Side-chain replacements in a minibinder against a DUF6086 family protein

The target was a DUF6086 family protein from Actinomycetes.

Target sequence: MSQYYEMDGETLWNPATGVSRLFLRQVADFEAELGLPSGIGPMTGDESELDAVAFGAFVKALSAWYQGLHHPVLRALSEGFVVAVLALADRAGTAWGEDVSDPQLRERVPELLRSMAR

Starting binder sequence: QSVLEQLKEAGEQYLEQRRELIADFERAKGAIQANPSEDSAELEKEAIRQFRMASRKNMYEYEKRVEAILAAQ

All structures and binding effects described here are computed estimates and would need confirmation by experiment.

The first candidate, M59R/E63S, was checked in silico and looked like a downgrade. On the binder's second helix, M59 had packed against target D51 and A54, while E63 lay near the like charge of D51. The variant could not be placed reliably on the target. Serine removed a potential repulsion, so losing the methionine was the likelier cause, although the two were not separated.

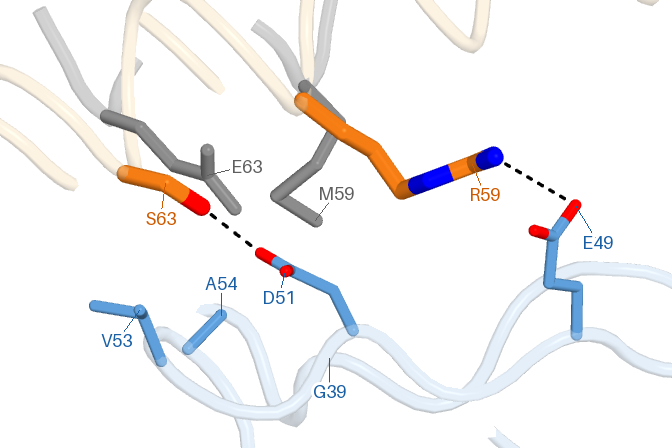
M59R/E63S near target D51 and A54, with old side chains gray, new ones orange and target residues blue. Only one of the repeated predictions is pictured each time, with dashes for its possible hydrogen bonds; a bond that most other predictions lack is treated as absent in the text.

Y14R/M59I was evaluated next, and the prediction was strongly unfavorable. Y14, on the first helix, had rested against target P37, an aromatic ring being a natural partner for proline. Arginine lacks that ring, and isoleucine is shorter and stiffer than methionine. Either could explain why no dependable binding mode emerged.

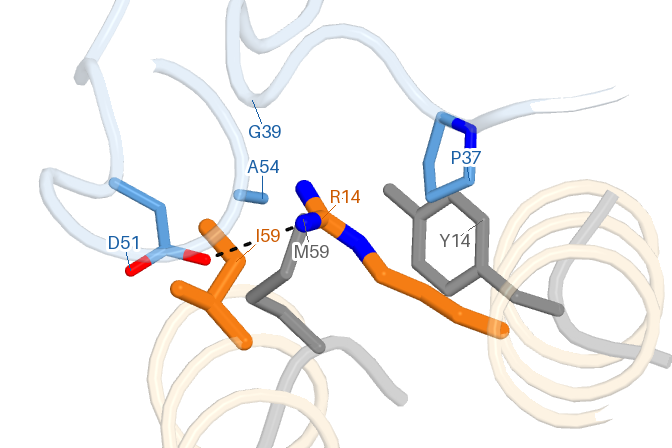
Y14R/M59I with target P37, D51 and A54.

With I48V, predicted affinity held. This second-helix residue only grazed target T44 both before and after, so the lost carbon apparently mattered little. The starting design remained the running best.

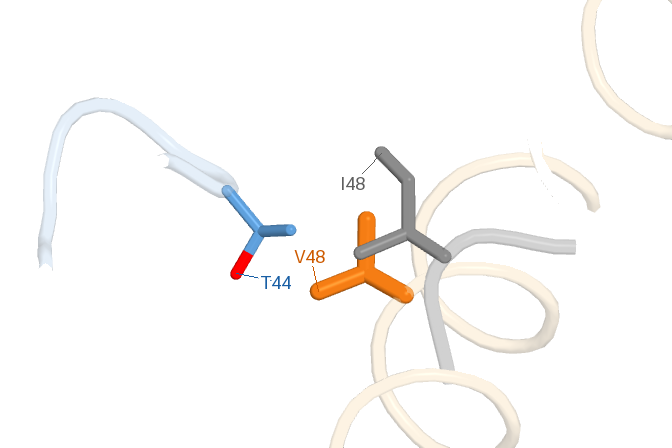
I48V beside target T44.

Checked computationally, R52Q/Y62F appeared to weaken binding. R52 of the second helix had packed on target T44 and formed hydrogen bonds with it, including to its backbone, while Y62, further along, lay against target P37. Glutamine has less reach and no charge, and phenylalanine lacks the hydroxyl. The resulting placement was too uncertain to show which mattered.

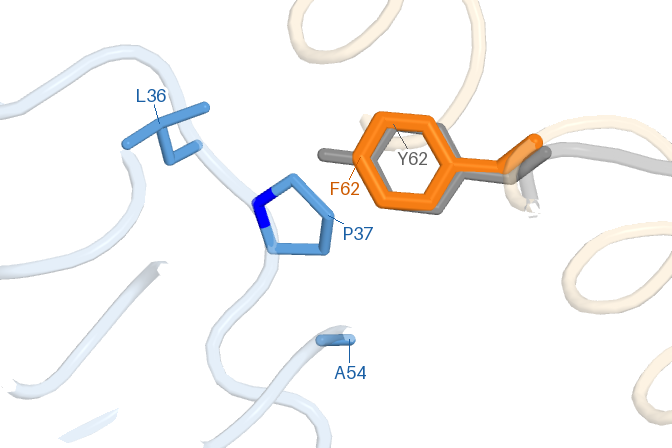
Y62F with target L36, P37 and A54.

For L15V/R18G/I48F/M59F, the computed verdict was very unfavorable, with no trustworthy arrangement of the complex. R18G removed the first helix's salt bridge to target E31 and introduced a poor helix former. Valine shortened L15, which had only brushed target E31, L36 and P37, while rigid rings replaced I48 and M59. No single replacement could be blamed.

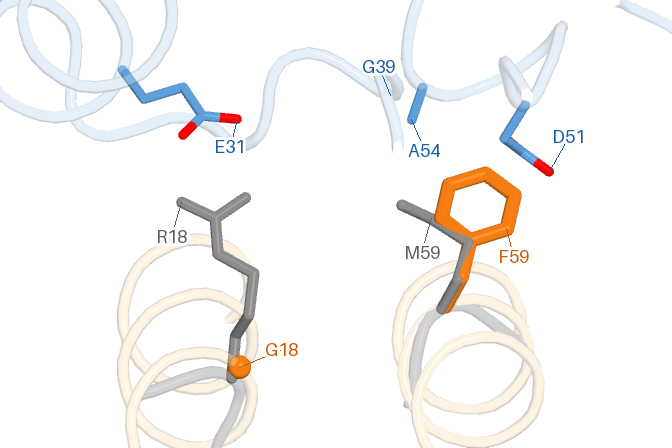
R18G and M59F near target E31, D51 and A54, with the variant laid onto the earlier design's pose.

As a result of R52M/Y62F, predicted affinity fell, and the binder's position again became uncertain. Methionine retains much of arginine's length but cannot donate its hydrogen bonds to target T44. Because both this candidate and R52Q/Y62F lost the hydroxyl at position 62, that loss remained an equally possible explanation.

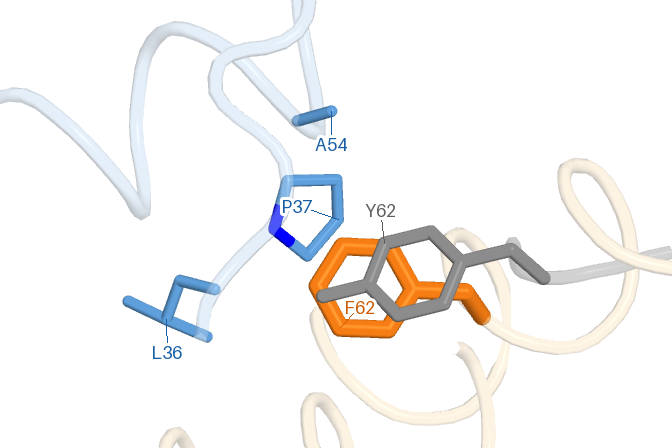
Y62F beside target L36, P37 and A54.

In silico, K8R/R18M/R52A/Y62P looked like a major downgrade. K8R was a conservative change at a first-helix position that skimmed target L34 and G35. The others removed the charge paired with target E31, the side chain bonded to T44 and a ring against P37. Proline may also have distorted the second helix, and no reliable complex was obtained.

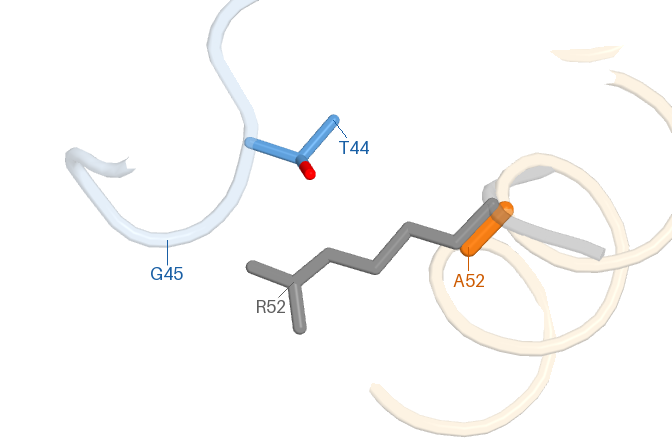
R52A near target T44 and G45, with the variant laid onto the earlier design's pose.

The computed assessment of Y14F/L15I/F51M/Y62L was unfavorable. All four new side chains were hydrophobic, but two rings disappeared: F51, which packed from the second helix onto target P42 and T44, and Y62, against P37. The model found no convincing placement, suggesting that hydrophobic character could not substitute for shape, though the individual effects were unresolved.

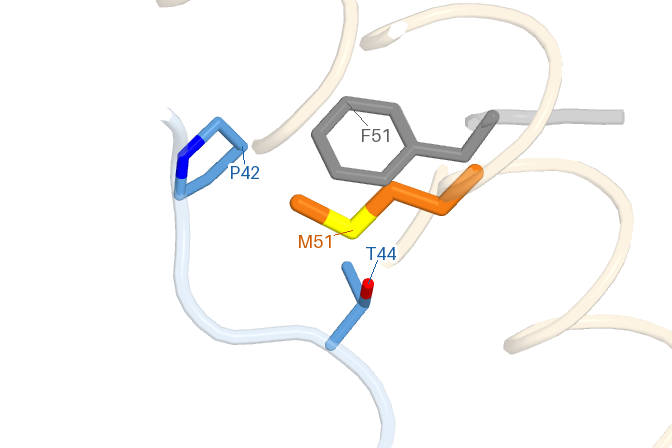
F51M with target P42 and T44.

G11M/R52A sharply lowered predicted affinity and left the binding mode undefined. G11, on the first helix, lightly touched target G35 and P37, where a long side chain might crowd the loop. Alanine at position 52 also gave up the hydrogen bonds to target T44, so crowding was only one possible cause.

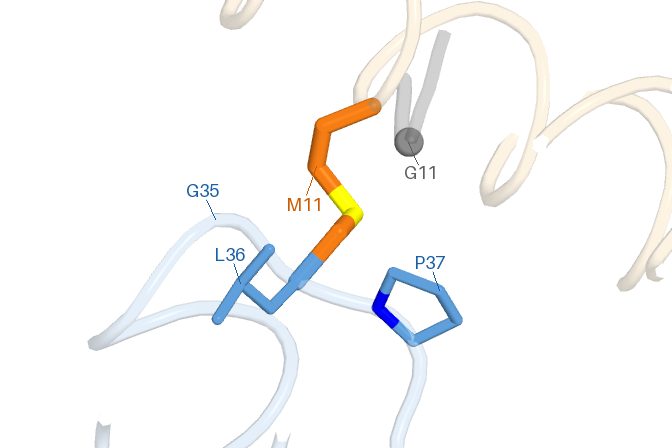
G11M next to target G35, L36 and P37.

Y14F/Y62P, once modelled, looked much worse than the running best. Both tyrosines had packed on target P37. Phenylalanine preserved one ring, whereas proline removed the other along with a backbone amide hydrogen needed for regular helical bonding. Proline was therefore the more plausible reason that no credible complex formed in the model.

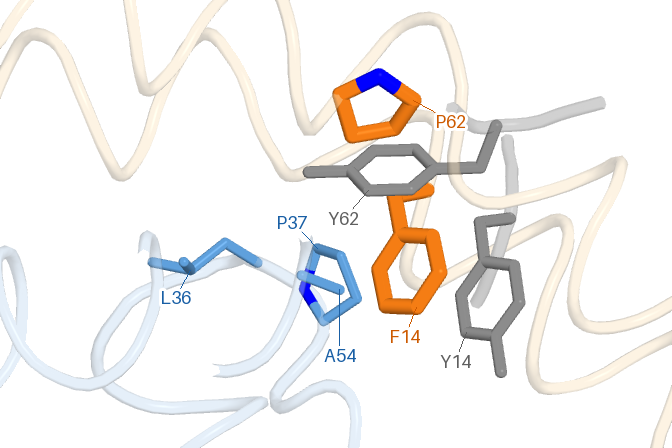
Y14F/Y62P with target L36, P37 and A54.

Y14E/M59K was evaluated for its effect on binding, and the prediction was unfavorable. Charges replaced the ring on target P37 and the methionine on target D51 and A54. Lysine might have paired with D51, but the placement was too doubtful to support this. The cost of burying charged groups may have outweighed any attraction.

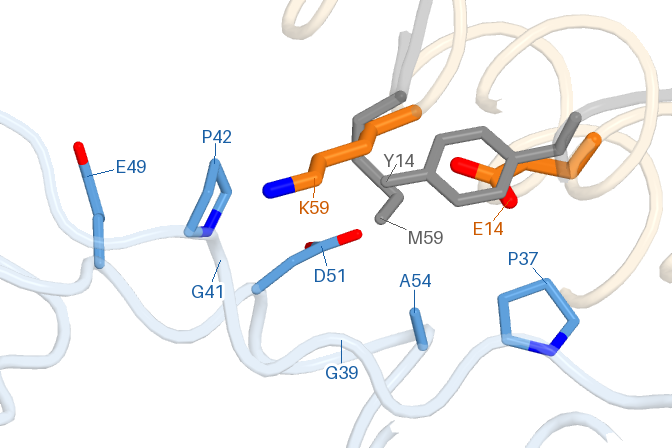
Y14E/M59K near target P37, E49, D51 and A54.

As a result of K8Y/L15F, predicted affinity rose greatly. Both first-helix positions had made only glancing contacts. Y8 now packed on target G35, and F15 on target E31, L36 and P37. The second helix also gained packing, with S55 meeting target P42, M59 meeting G39 and Y62 meeting A54. The rings probably filled spare room and seated the whole binder more closely, although their shares of the gain were unknown. This pair was carried forward in the new running best.

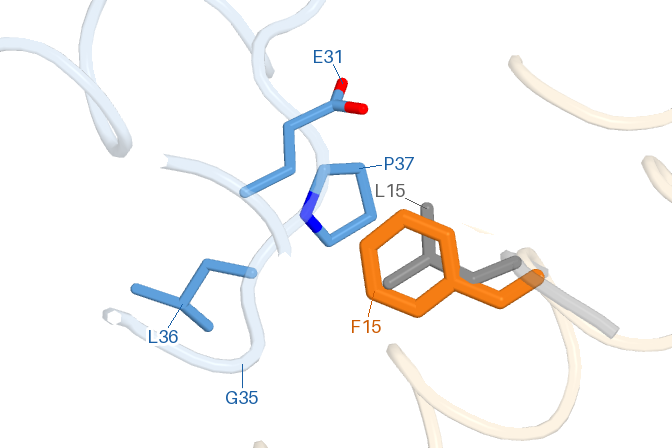
L15F with target E31, G35, L36 and P37.

L4M was checked in silico and looked like an upgrade. Neither side chain at this position, early in the first helix, made persistent contact with the target, and Y8 lost its packing on target G35. The contacts thus did not explain the gain. M4 joined the running best.

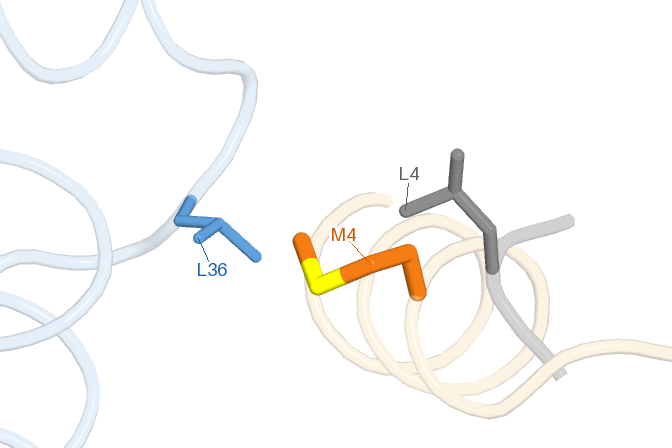
L4M and target L36.

The prediction for G11E/Y62L was strongly unfavorable. G11 had just touched target P37, whereas E11 formed salt bridges with target R21 and R25 in a different binding arrangement. L62 kept none of the tyrosine's packing on target P37 and A54. Added bulk at position 11 or the missing ring may have displaced the binder, and the new charge pairs evidently did not compensate.

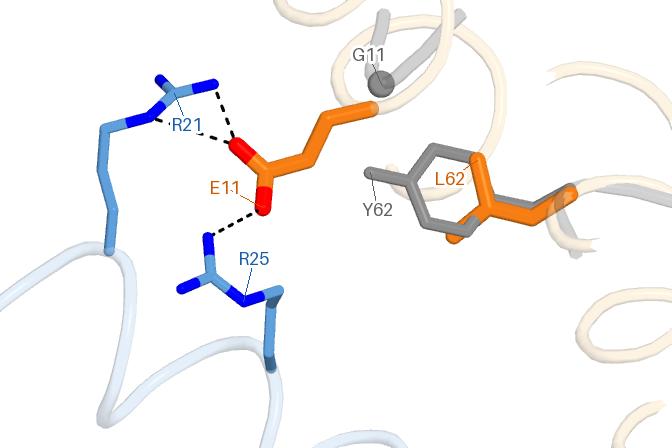
G11E/Y62L with target R21 and R25, the old binder laid onto the new pose.

With I48T/R52M/Y62H/E63W, predicted affinity dropped steeply, and the binder could not be positioned with any certainty. Near target T44, a light contact became more polar and the arginine's hydrogen bond donors were removed. Histidine offered target P37 and A54 a smaller ring, while tryptophan put considerable bulk where E63 had packed on target D51 and V53. Their effects could not be disentangled.

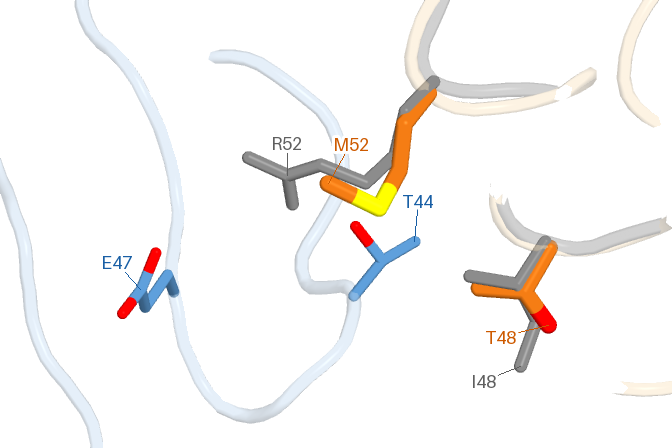
I48T/R52M near target T44 and E47, with the variant laid onto the earlier design's pose.

Y14F alone looked neutral in the calculations and was not retained. Phenylalanine packed on target P37 as tyrosine had, implying that the hydroxyl was dispensable. This supported the view that the earlier candidates containing Y14F had suffered from their other replacements.

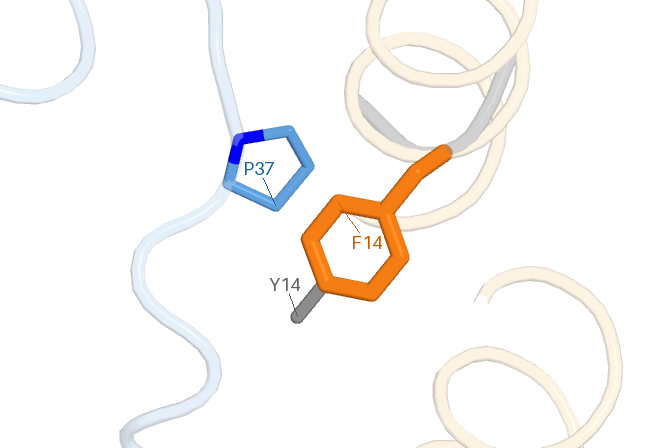
Y14F against target P37.

R52K/M53E/Y60K/E63R was evaluated, and the predicted effect on binding was favorable. R63 kept the glutamate's packing on target D51 and V53 but exchanged a like-charge encounter for a salt bridge with D51, the most plausible source of the gain, though it was not isolated. K52 lost the hydrogen bonds to target T44 and only grazed T44 and E47, so those bonds were not indispensable here. Binder positions 53 and 60 made no lasting target contact before or after. All four replacements entered the running best.

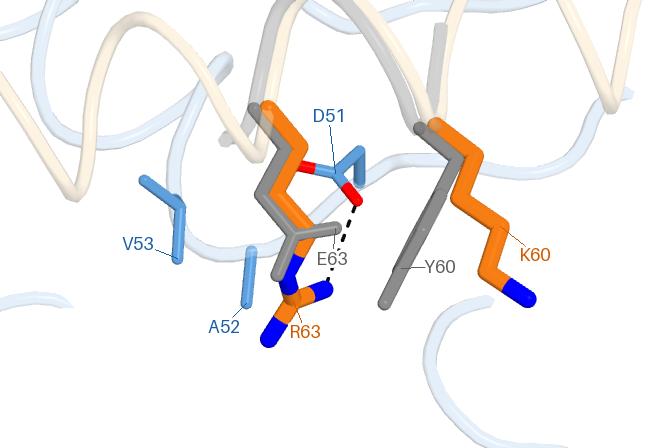
Y60K and E63R with target D51, A52 and V53.

As a result of F15Y, predicted affinity fell sharply. F15 had packed on target E31, L36 and P37. Y15 kept the latter two, added G35 and formed a hydrogen bond to the L36 backbone, but the binder shifted. Although M4 gained packing on target K60 and A61, and M59 on P37, R18 lost its salt bridge to E31 and F51 left P42 and T44. Accommodating a single hydroxyl apparently cost more than its hydrogen bond returned, and F15 was kept.

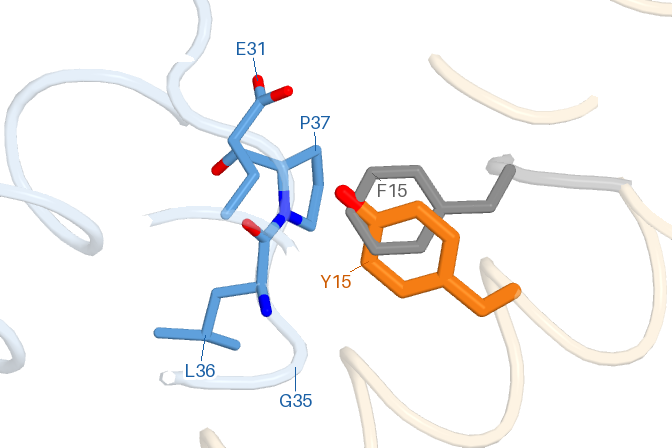
F15Y with target E31, G35, L36 and P37.

The best design overall carried L4M/K8Y/L15F/R52K/M53E/Y60K/E63R. It was predicted to bind far better than the starting design, with a confidently modelled interface.

Final binder sequence: QSVMEQLYEAGEQYFEQRRELIADFERAKGAIQANPSEDSAELEKEAIRQFKEASRKNMKEYRKRVEAILAAQ

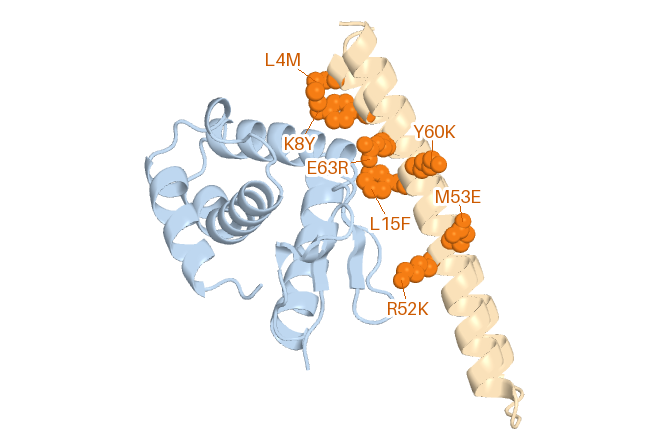
The final complex, with the target pale blue, the binder pale orange and side chains that differ from the start as orange spheres.

Taken together, the predictions favored aromatic packing around the target loop containing L36 and P37. In the final model, binder Y8 met L36, while Y14, F15 and Y62 surrounded P37. Position 14 accepted tyrosine or phenylalanine, whereas position 15 strongly preferred phenylalanine to tyrosine. Along the second helix, F51 covered target P42 and T44, S55 met P42, M59 lay on G39 and D51, and V66 and E67 packed on V53. Positive side chains suited the target's acidic residues, with binder R18, R56 and R63 pairing with E31, E49 and D51, respectively. Position 48 tolerated valine, and position 52 accommodated lysine alongside other changes.

The predictions argued against a hydroxyl on the ring at position 15 and, less directly, an acid at position 63. Candidates that enlarged G11, put a charge at position 14, or replaced R18, F51, M59 or Y62 all fared worse, though always with several replacements at once, so these remain cautions. New polar contacts were not favored when they came with a displaced binder and the loss of established packing.